Interviewer: A loop arginine of HlyU, a transcriptional activator from Hyphomicrobiales, meets acidic, polar and aromatic side chains from this antibody Fv.

The target sequence is: MASFLSNILSIFSGGGKSAEPSGTAAEPVEHGGCLIHATPIREGSQFRLAGRIEKDVNGEVLERTFVRADVFTSMDDAVEYTVKKAQQIIDQNGPSLFADGAKSRSA

The starting design is: VH: QVQLVQSGAEVKKPGASVKVSCKAFGYTFTKYLMHWVRQAPGQGLEWVGWINPKVGVTRYAQKFQGRVTMTRDTSISTAYMELSRLRSDDTAVYYCARGLSPSGIGLGSWGQGTMVTVSS VL: DIQMTQSPSSVSASVGDRVTIACQASQYISNDLNWYQQRPGKAPQLLIYAANNLQSGVPSRFSGSGSGTDFTLTINSLQPEDFATYYCQQYFDYPLTFGGGTKLEIK

How do they fit together?

Designer: That arginine is R68. Target residues have no prefix, while H: and L: mark the antibody's heavy and light chains, each numbered sequentially. The light chain meets R68, A69 and the helix bearing K85, Q88 and Q92. The heavy chain covers S45, Q46, the loop from D70 to T73, and helical D77 and Y81. All structures and binding effects here are computed and untested by experiment.

Interviewer: How should H:P102L+H:S103D rank against the baseline, meaning the best design so far?

Designer: Far below it, by prediction. In CDR-H3, H:P102 rests against F72, D77 and Y81, and H:S103 against D70 and F72. The variant has no reliable pose, but leucine gives up proline's rigidity, and aspartate may repel D70.

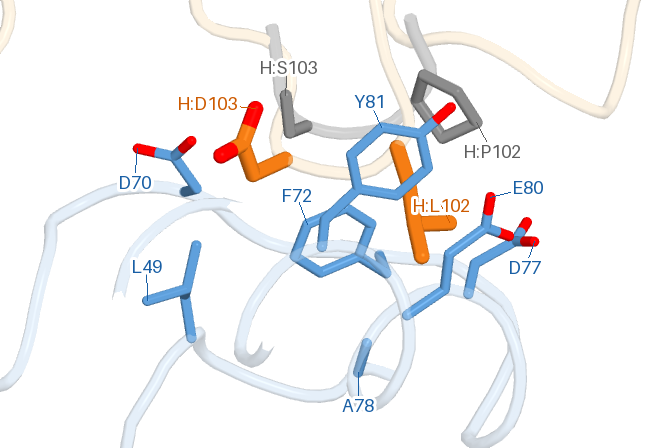
H:P102L+H:S103D is overlaid on the baseline pose near D70, F72, D77 and Y81, with old side chains gray, new ones orange and target residues blue. The close-ups each come from a single predicted structure, whose polar contacts are dashed; the discussion ignores those that don't recur across predictions.

Interviewer: Is H:K54F+L:N52E predicted to strengthen or weaken binding?

Designer: To weaken it. H:K54 in CDR-H2 lies against T73, and L:N52 in CDR-L2 hydrogen-bonds to Q92. The new contacts are uncertain. A rigid ring may fit poorly beside T73, and glutamate lacks asparagine's hydrogen-bond donor.

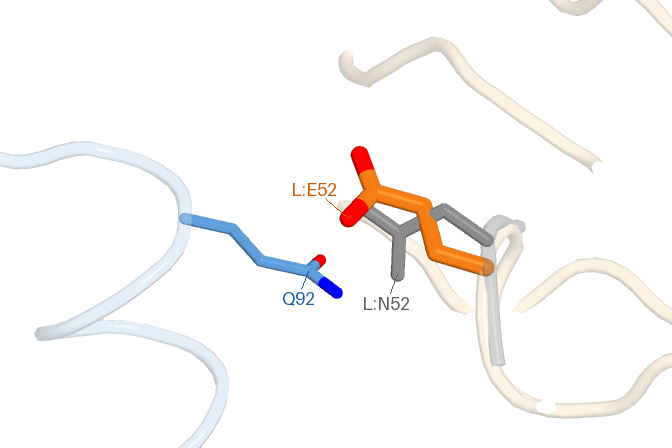
L:N52E is shown beside Q92.

Interviewer: Does H:K54Q+L:D32Q damage the interface?

Designer: Yes, predicted binding suffers greatly. H:K54 touches T73, while L:D32 in CDR-L1 forms salt bridges with R68 and K85. The variant cannot be placed confidently. Removing that negative charge is a plausible cause, though the substitutions' effects cannot be separated.

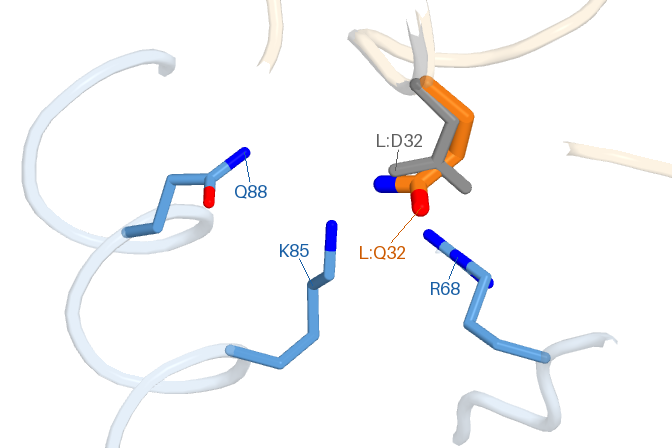
L:D32Q is overlaid on the baseline pose near R68, K85 and Q88.

Interviewer: True or false: with H:S103D+L:F92L, the antibody no longer binds as well as the baseline.

Designer: True, it is predicted to bind far less well, with no dependable pose. Aspartate again risks repelling D70, and leucine removes the CDR-L3 aromatic ring that lies against R68, a natural partner for arginine's flat, charged end.

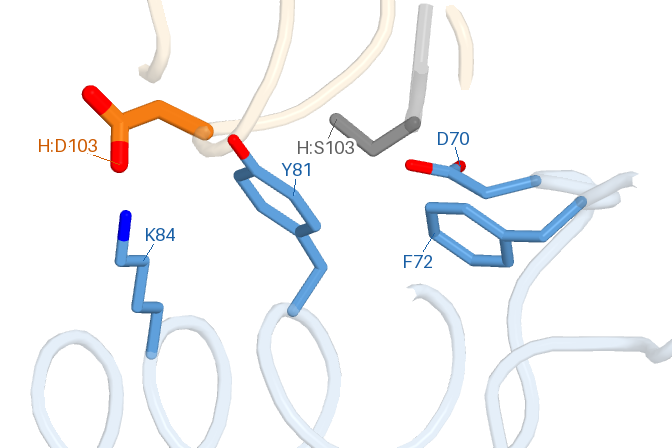
H:S103D is overlaid on the baseline pose near D70, F72 and Y81.

Interviewer: Should H:P102S+L:F92Q bind worse than the baseline?

Designer: Yes, it is expected to. Its placement is unresolved, but both substitutions exchange rings for polar side chains, which may loosen the packing around F72, Y81 and R68.

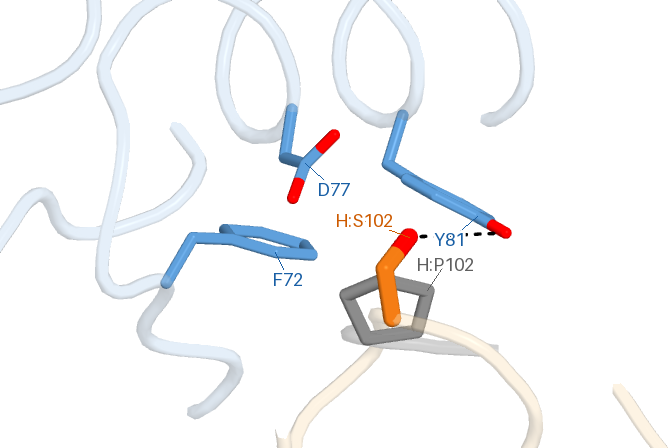
H:P102S is shown with F72, D77 and Y81.

Interviewer: Where should L:N31Q+L:N53T rank?

Designer: Above the baseline in predicted binding, so both substitutions carry forward. In CDR-L1, L:N31 hydrogen-bonds to Q88 and Q92, whereas the longer glutamine keeps only the packing against Q92. Position L:53 in CDR-L2 grazes Q92 before and after, and the salt bridge from H:K31 to D77 disappears. These contacts do not explain the gain.

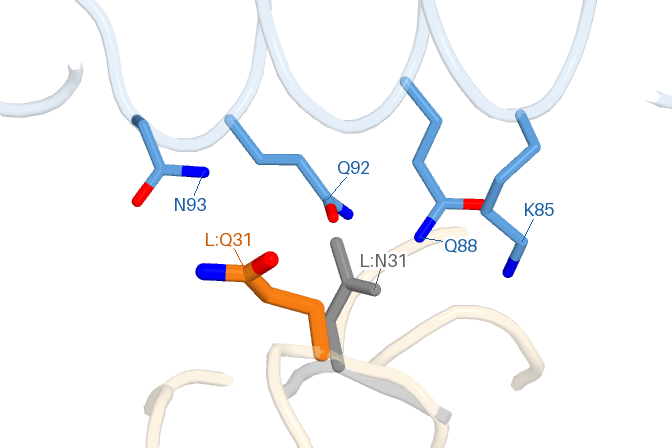
L:N31Q is shown with K85, Q88, Q92 and N93.

Interviewer: Does H:S103Q+L:F92L strengthen or weaken binding?

Designer: It is predicted to weaken it greatly. In this baseline H:S103 hydrogen-bonds to D70. Glutamine loses that bond, although it still touches D70 and F72 and now reaches Y81. Leucine preserves contact with R68 and a backbone hydrogen bond to A69. The missing serine bond, the missing aromatic ring or both could be responsible.

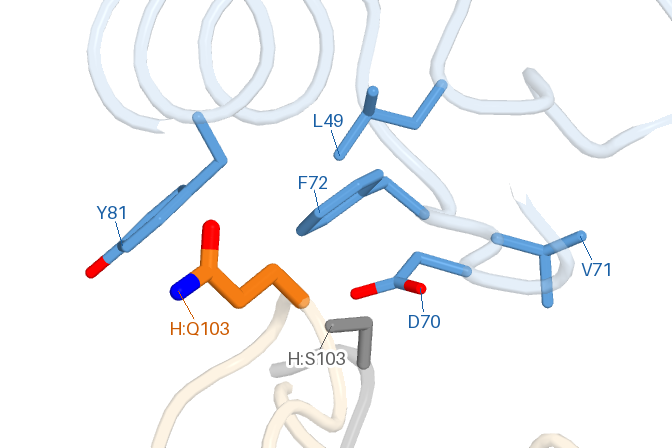
H:S103Q is shown with D70, V71, F72 and Y81.

Interviewer: Can you tell me whether H:G104Q+L:S30F damages the interface?

Designer: No damage; predicted binding benefits greatly, and this becomes the baseline. H:G104 in CDR-H3 has no consistent contact, but glutamine reaches A69 and D70. In CDR-L1, phenylalanine trades serine's hydrogen bond to R68 for packing against A107. H:S103 also switches its hydrogen bond from D70 to the V71 backbone. Both larger side chains plausibly cover more target surface, though neither earns the credit alone.

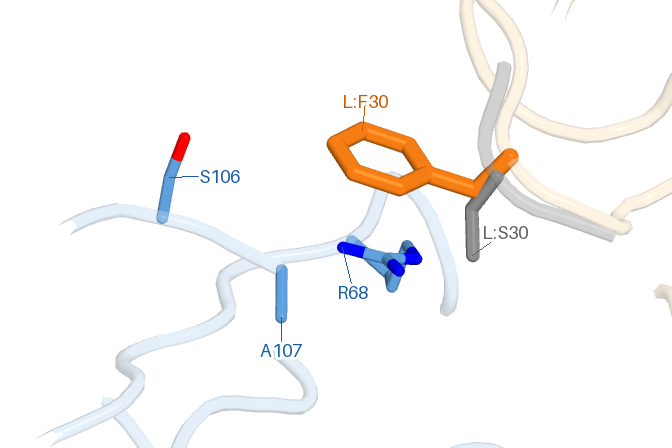
L:S30F is shown with R68, S106 and A107.

Interviewer: True or false: H:S103K+H:I105N binds less well than this baseline.

Designer: True, by a wide predicted margin, and its pose is uncertain. Lysine may be too long for serine's place beside D70, V71 and F72. H:I105 only brushes D70, but a polar replacement could unsettle CDR-H3.

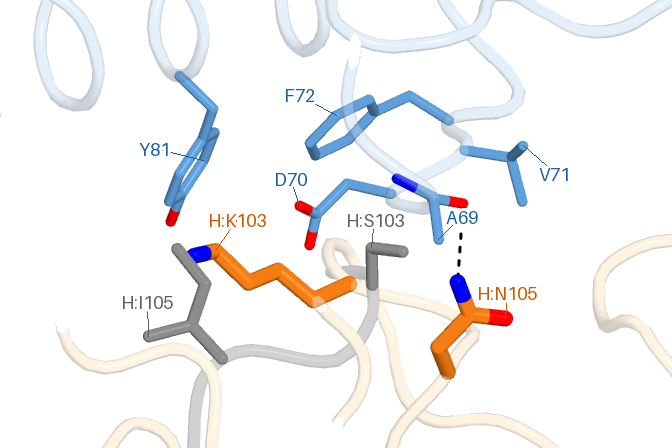
H:S103K+H:I105N is shown with A69, D70, V71 and F72.

Interviewer: In deciding what to keep, should we expect H:S103N+L:F30I to bind worse?

Designer: Yes, far worse in the prediction. No trustworthy arrangement emerges. Even asparagine may crowd the spot where serine bonds to V71, and branched isoleucine may not reproduce phenylalanine's fit against A107.

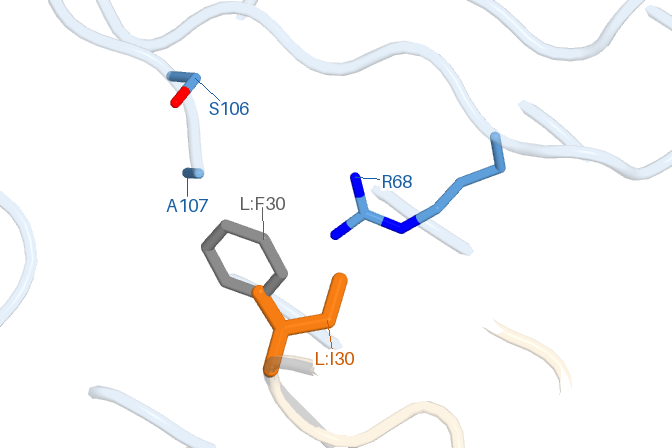
L:F30I is overlaid on the baseline pose near R68, S106 and A107.

Interviewer: How should H:P102G+L:Q31N rank?

Designer: Far below the baseline, as computed. Proline's packing against F72 and Y81 dwindles to a glancing touch on Y81. H:S103 loses its packing and its V71 bond while regaining the D70 bond, and H:Q104 and H:I105 pick up F72 and A69, respectively. This suggests that flexible glycine lets the loop rearrange. The restored L:N31 hydrogen-bonds to Q92, but its own effect is unclear.

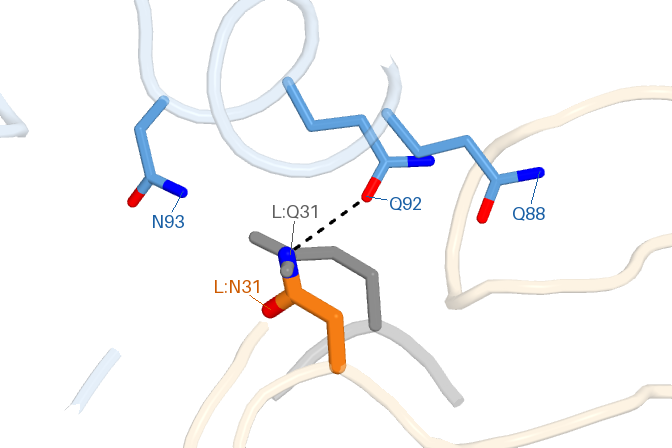
L:Q31N is shown with Q88, Q92 and N93.

Interviewer: Is L:Y91F+L:F92R predicted to strengthen or weaken binding?

Designer: To weaken it sharply. Arginine still lies against R68, bringing positive charges together, which probably costs binding. In the same loop, L:Y91 skims A69, D70 and K85, and phenylalanine loses the touch on D70. The H:S103 bond to V71 also disappears.

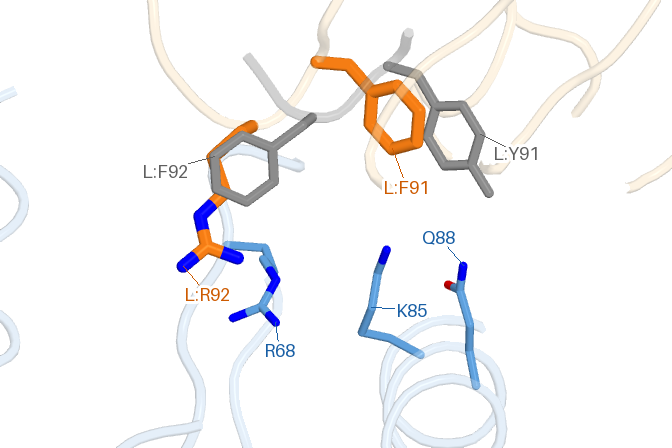
L:Y91F+L:F92R is shown with R68, K85 and Q88.

Interviewer: Would L:F30I+L:A50Q harm the interface?

Designer: Yes, modeled binding suffers badly, and the new contacts are unresolved. L:A50 in CDR-L2 nestles against Q88, with its backbone hydrogen-bonded to Q92, so glutamine may lack room. Isoleucine again removes the ring beside A107.

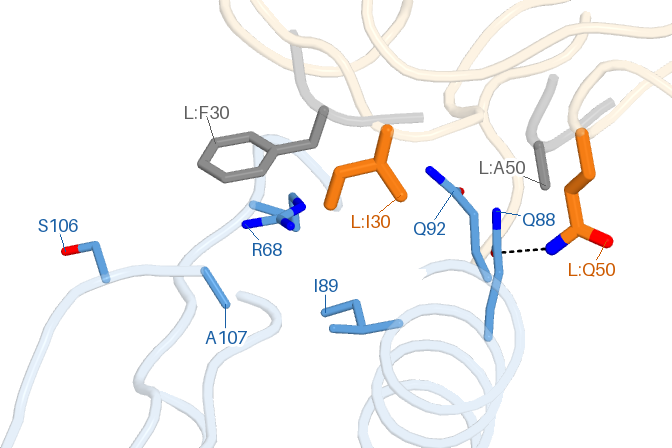
L:F30I+L:A50Q is shown with R68, Q88, Q92 and A107.

Interviewer: True or false: H:S103I+L:Y91N no longer matches the baseline's binding.

Designer: True, predicted binding is far weaker, with no settled pose. Isoleucine adds bulk beside D70 and F72 and has no hydroxyl to offer V71. L:Y91 contacts the target only lightly, but its ring may support the surrounding loops.

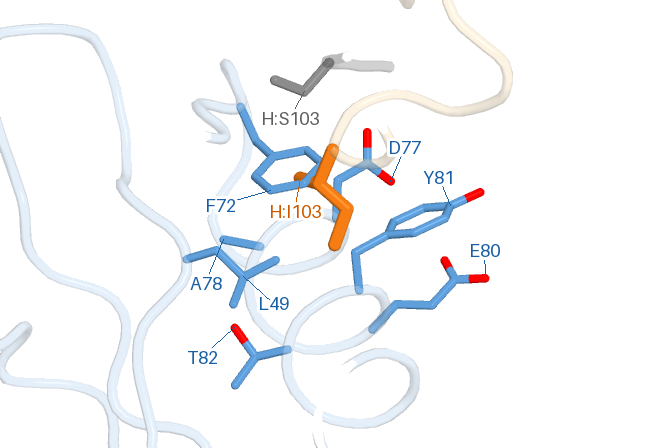
H:S103I is overlaid on the baseline pose near F72, D77 and Y81.

Interviewer: Should H:S101T+H:S103K bind worse than the baseline?

Designer: Yes, it is predicted to be far worse, and its geometry is in doubt. H:S101 in CDR-H3 sits against Y81, where threonine's extra methyl may intrude. Lysine again may overfill the space beside D70 and F72.

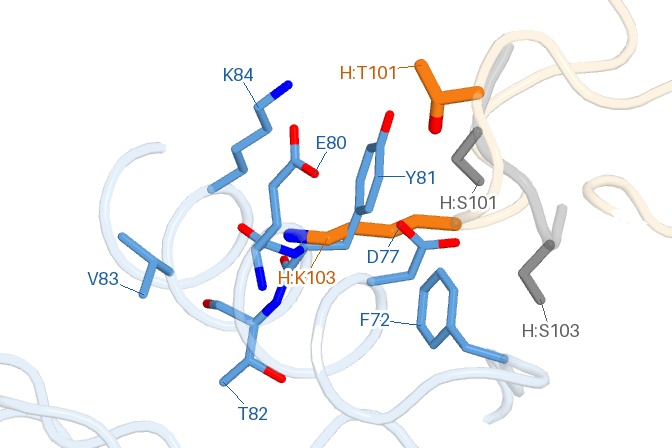
H:S101T+H:S103K is overlaid on the baseline pose near F72, D77, E80 and Y81.

Interviewer: Which design comes out best overall?

Designer: The one carrying L:N31Q+L:N53T and H:G104Q+L:S30F. It is predicted to bind far better than the start, with a confidently modeled interface.

Its sequence is: VH: QVQLVQSGAEVKKPGASVKVSCKAFGYTFTKYLMHWVRQAPGQGLEWVGWINPKVGVTRYAQKFQGRVTMTRDTSISTAYMELSRLRSDDTAVYYCARGLSPSQIGLGSWGQGTMVTVSS VL: DIQMTQSPSSVSASVGDRVTIACQASQYIFQDLNWYQQRPGKAPQLLIYAANTLQSGVPSRFSGSGSGTDFTLTINSLQPEDFATYYCQQYFDYPLTFGGGTKLEIK

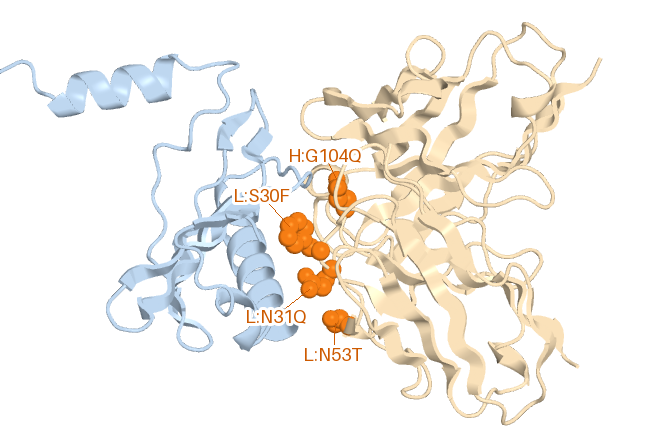
The final complex shows the target in pale blue and the antibody in pale orange, with side chains that differ from the start as orange spheres.

Interviewer: What does this target want from a binder?

Designer: The predictions favor a close-fitting CDR-H3: small H:S101 against Y81, rigid H:P102 against F72 and Y81, small polar H:S103 bonding to the V71 backbone, and longer H:Q104 reaching A69 and D70. Alongside, CDR-H2 retains H:W50 on V71, H:N52 bonding to Q46 and T73, and H:K54 on T73.

In the light chain, they favor acidic L:D32 between R68 and K85, with aromatic L:F92 on R68 and L:F30 on A107. Small L:A50 and the amides L:Q31 and L:N52 meet the helix at Q92.

Because substitutions come in pairs, these individual preferences are inferences. The predictions argue against enlarging H:S103, replacing H:P102, neutralizing L:D32, giving up either phenylalanine ring, or placing positive charge beside R68.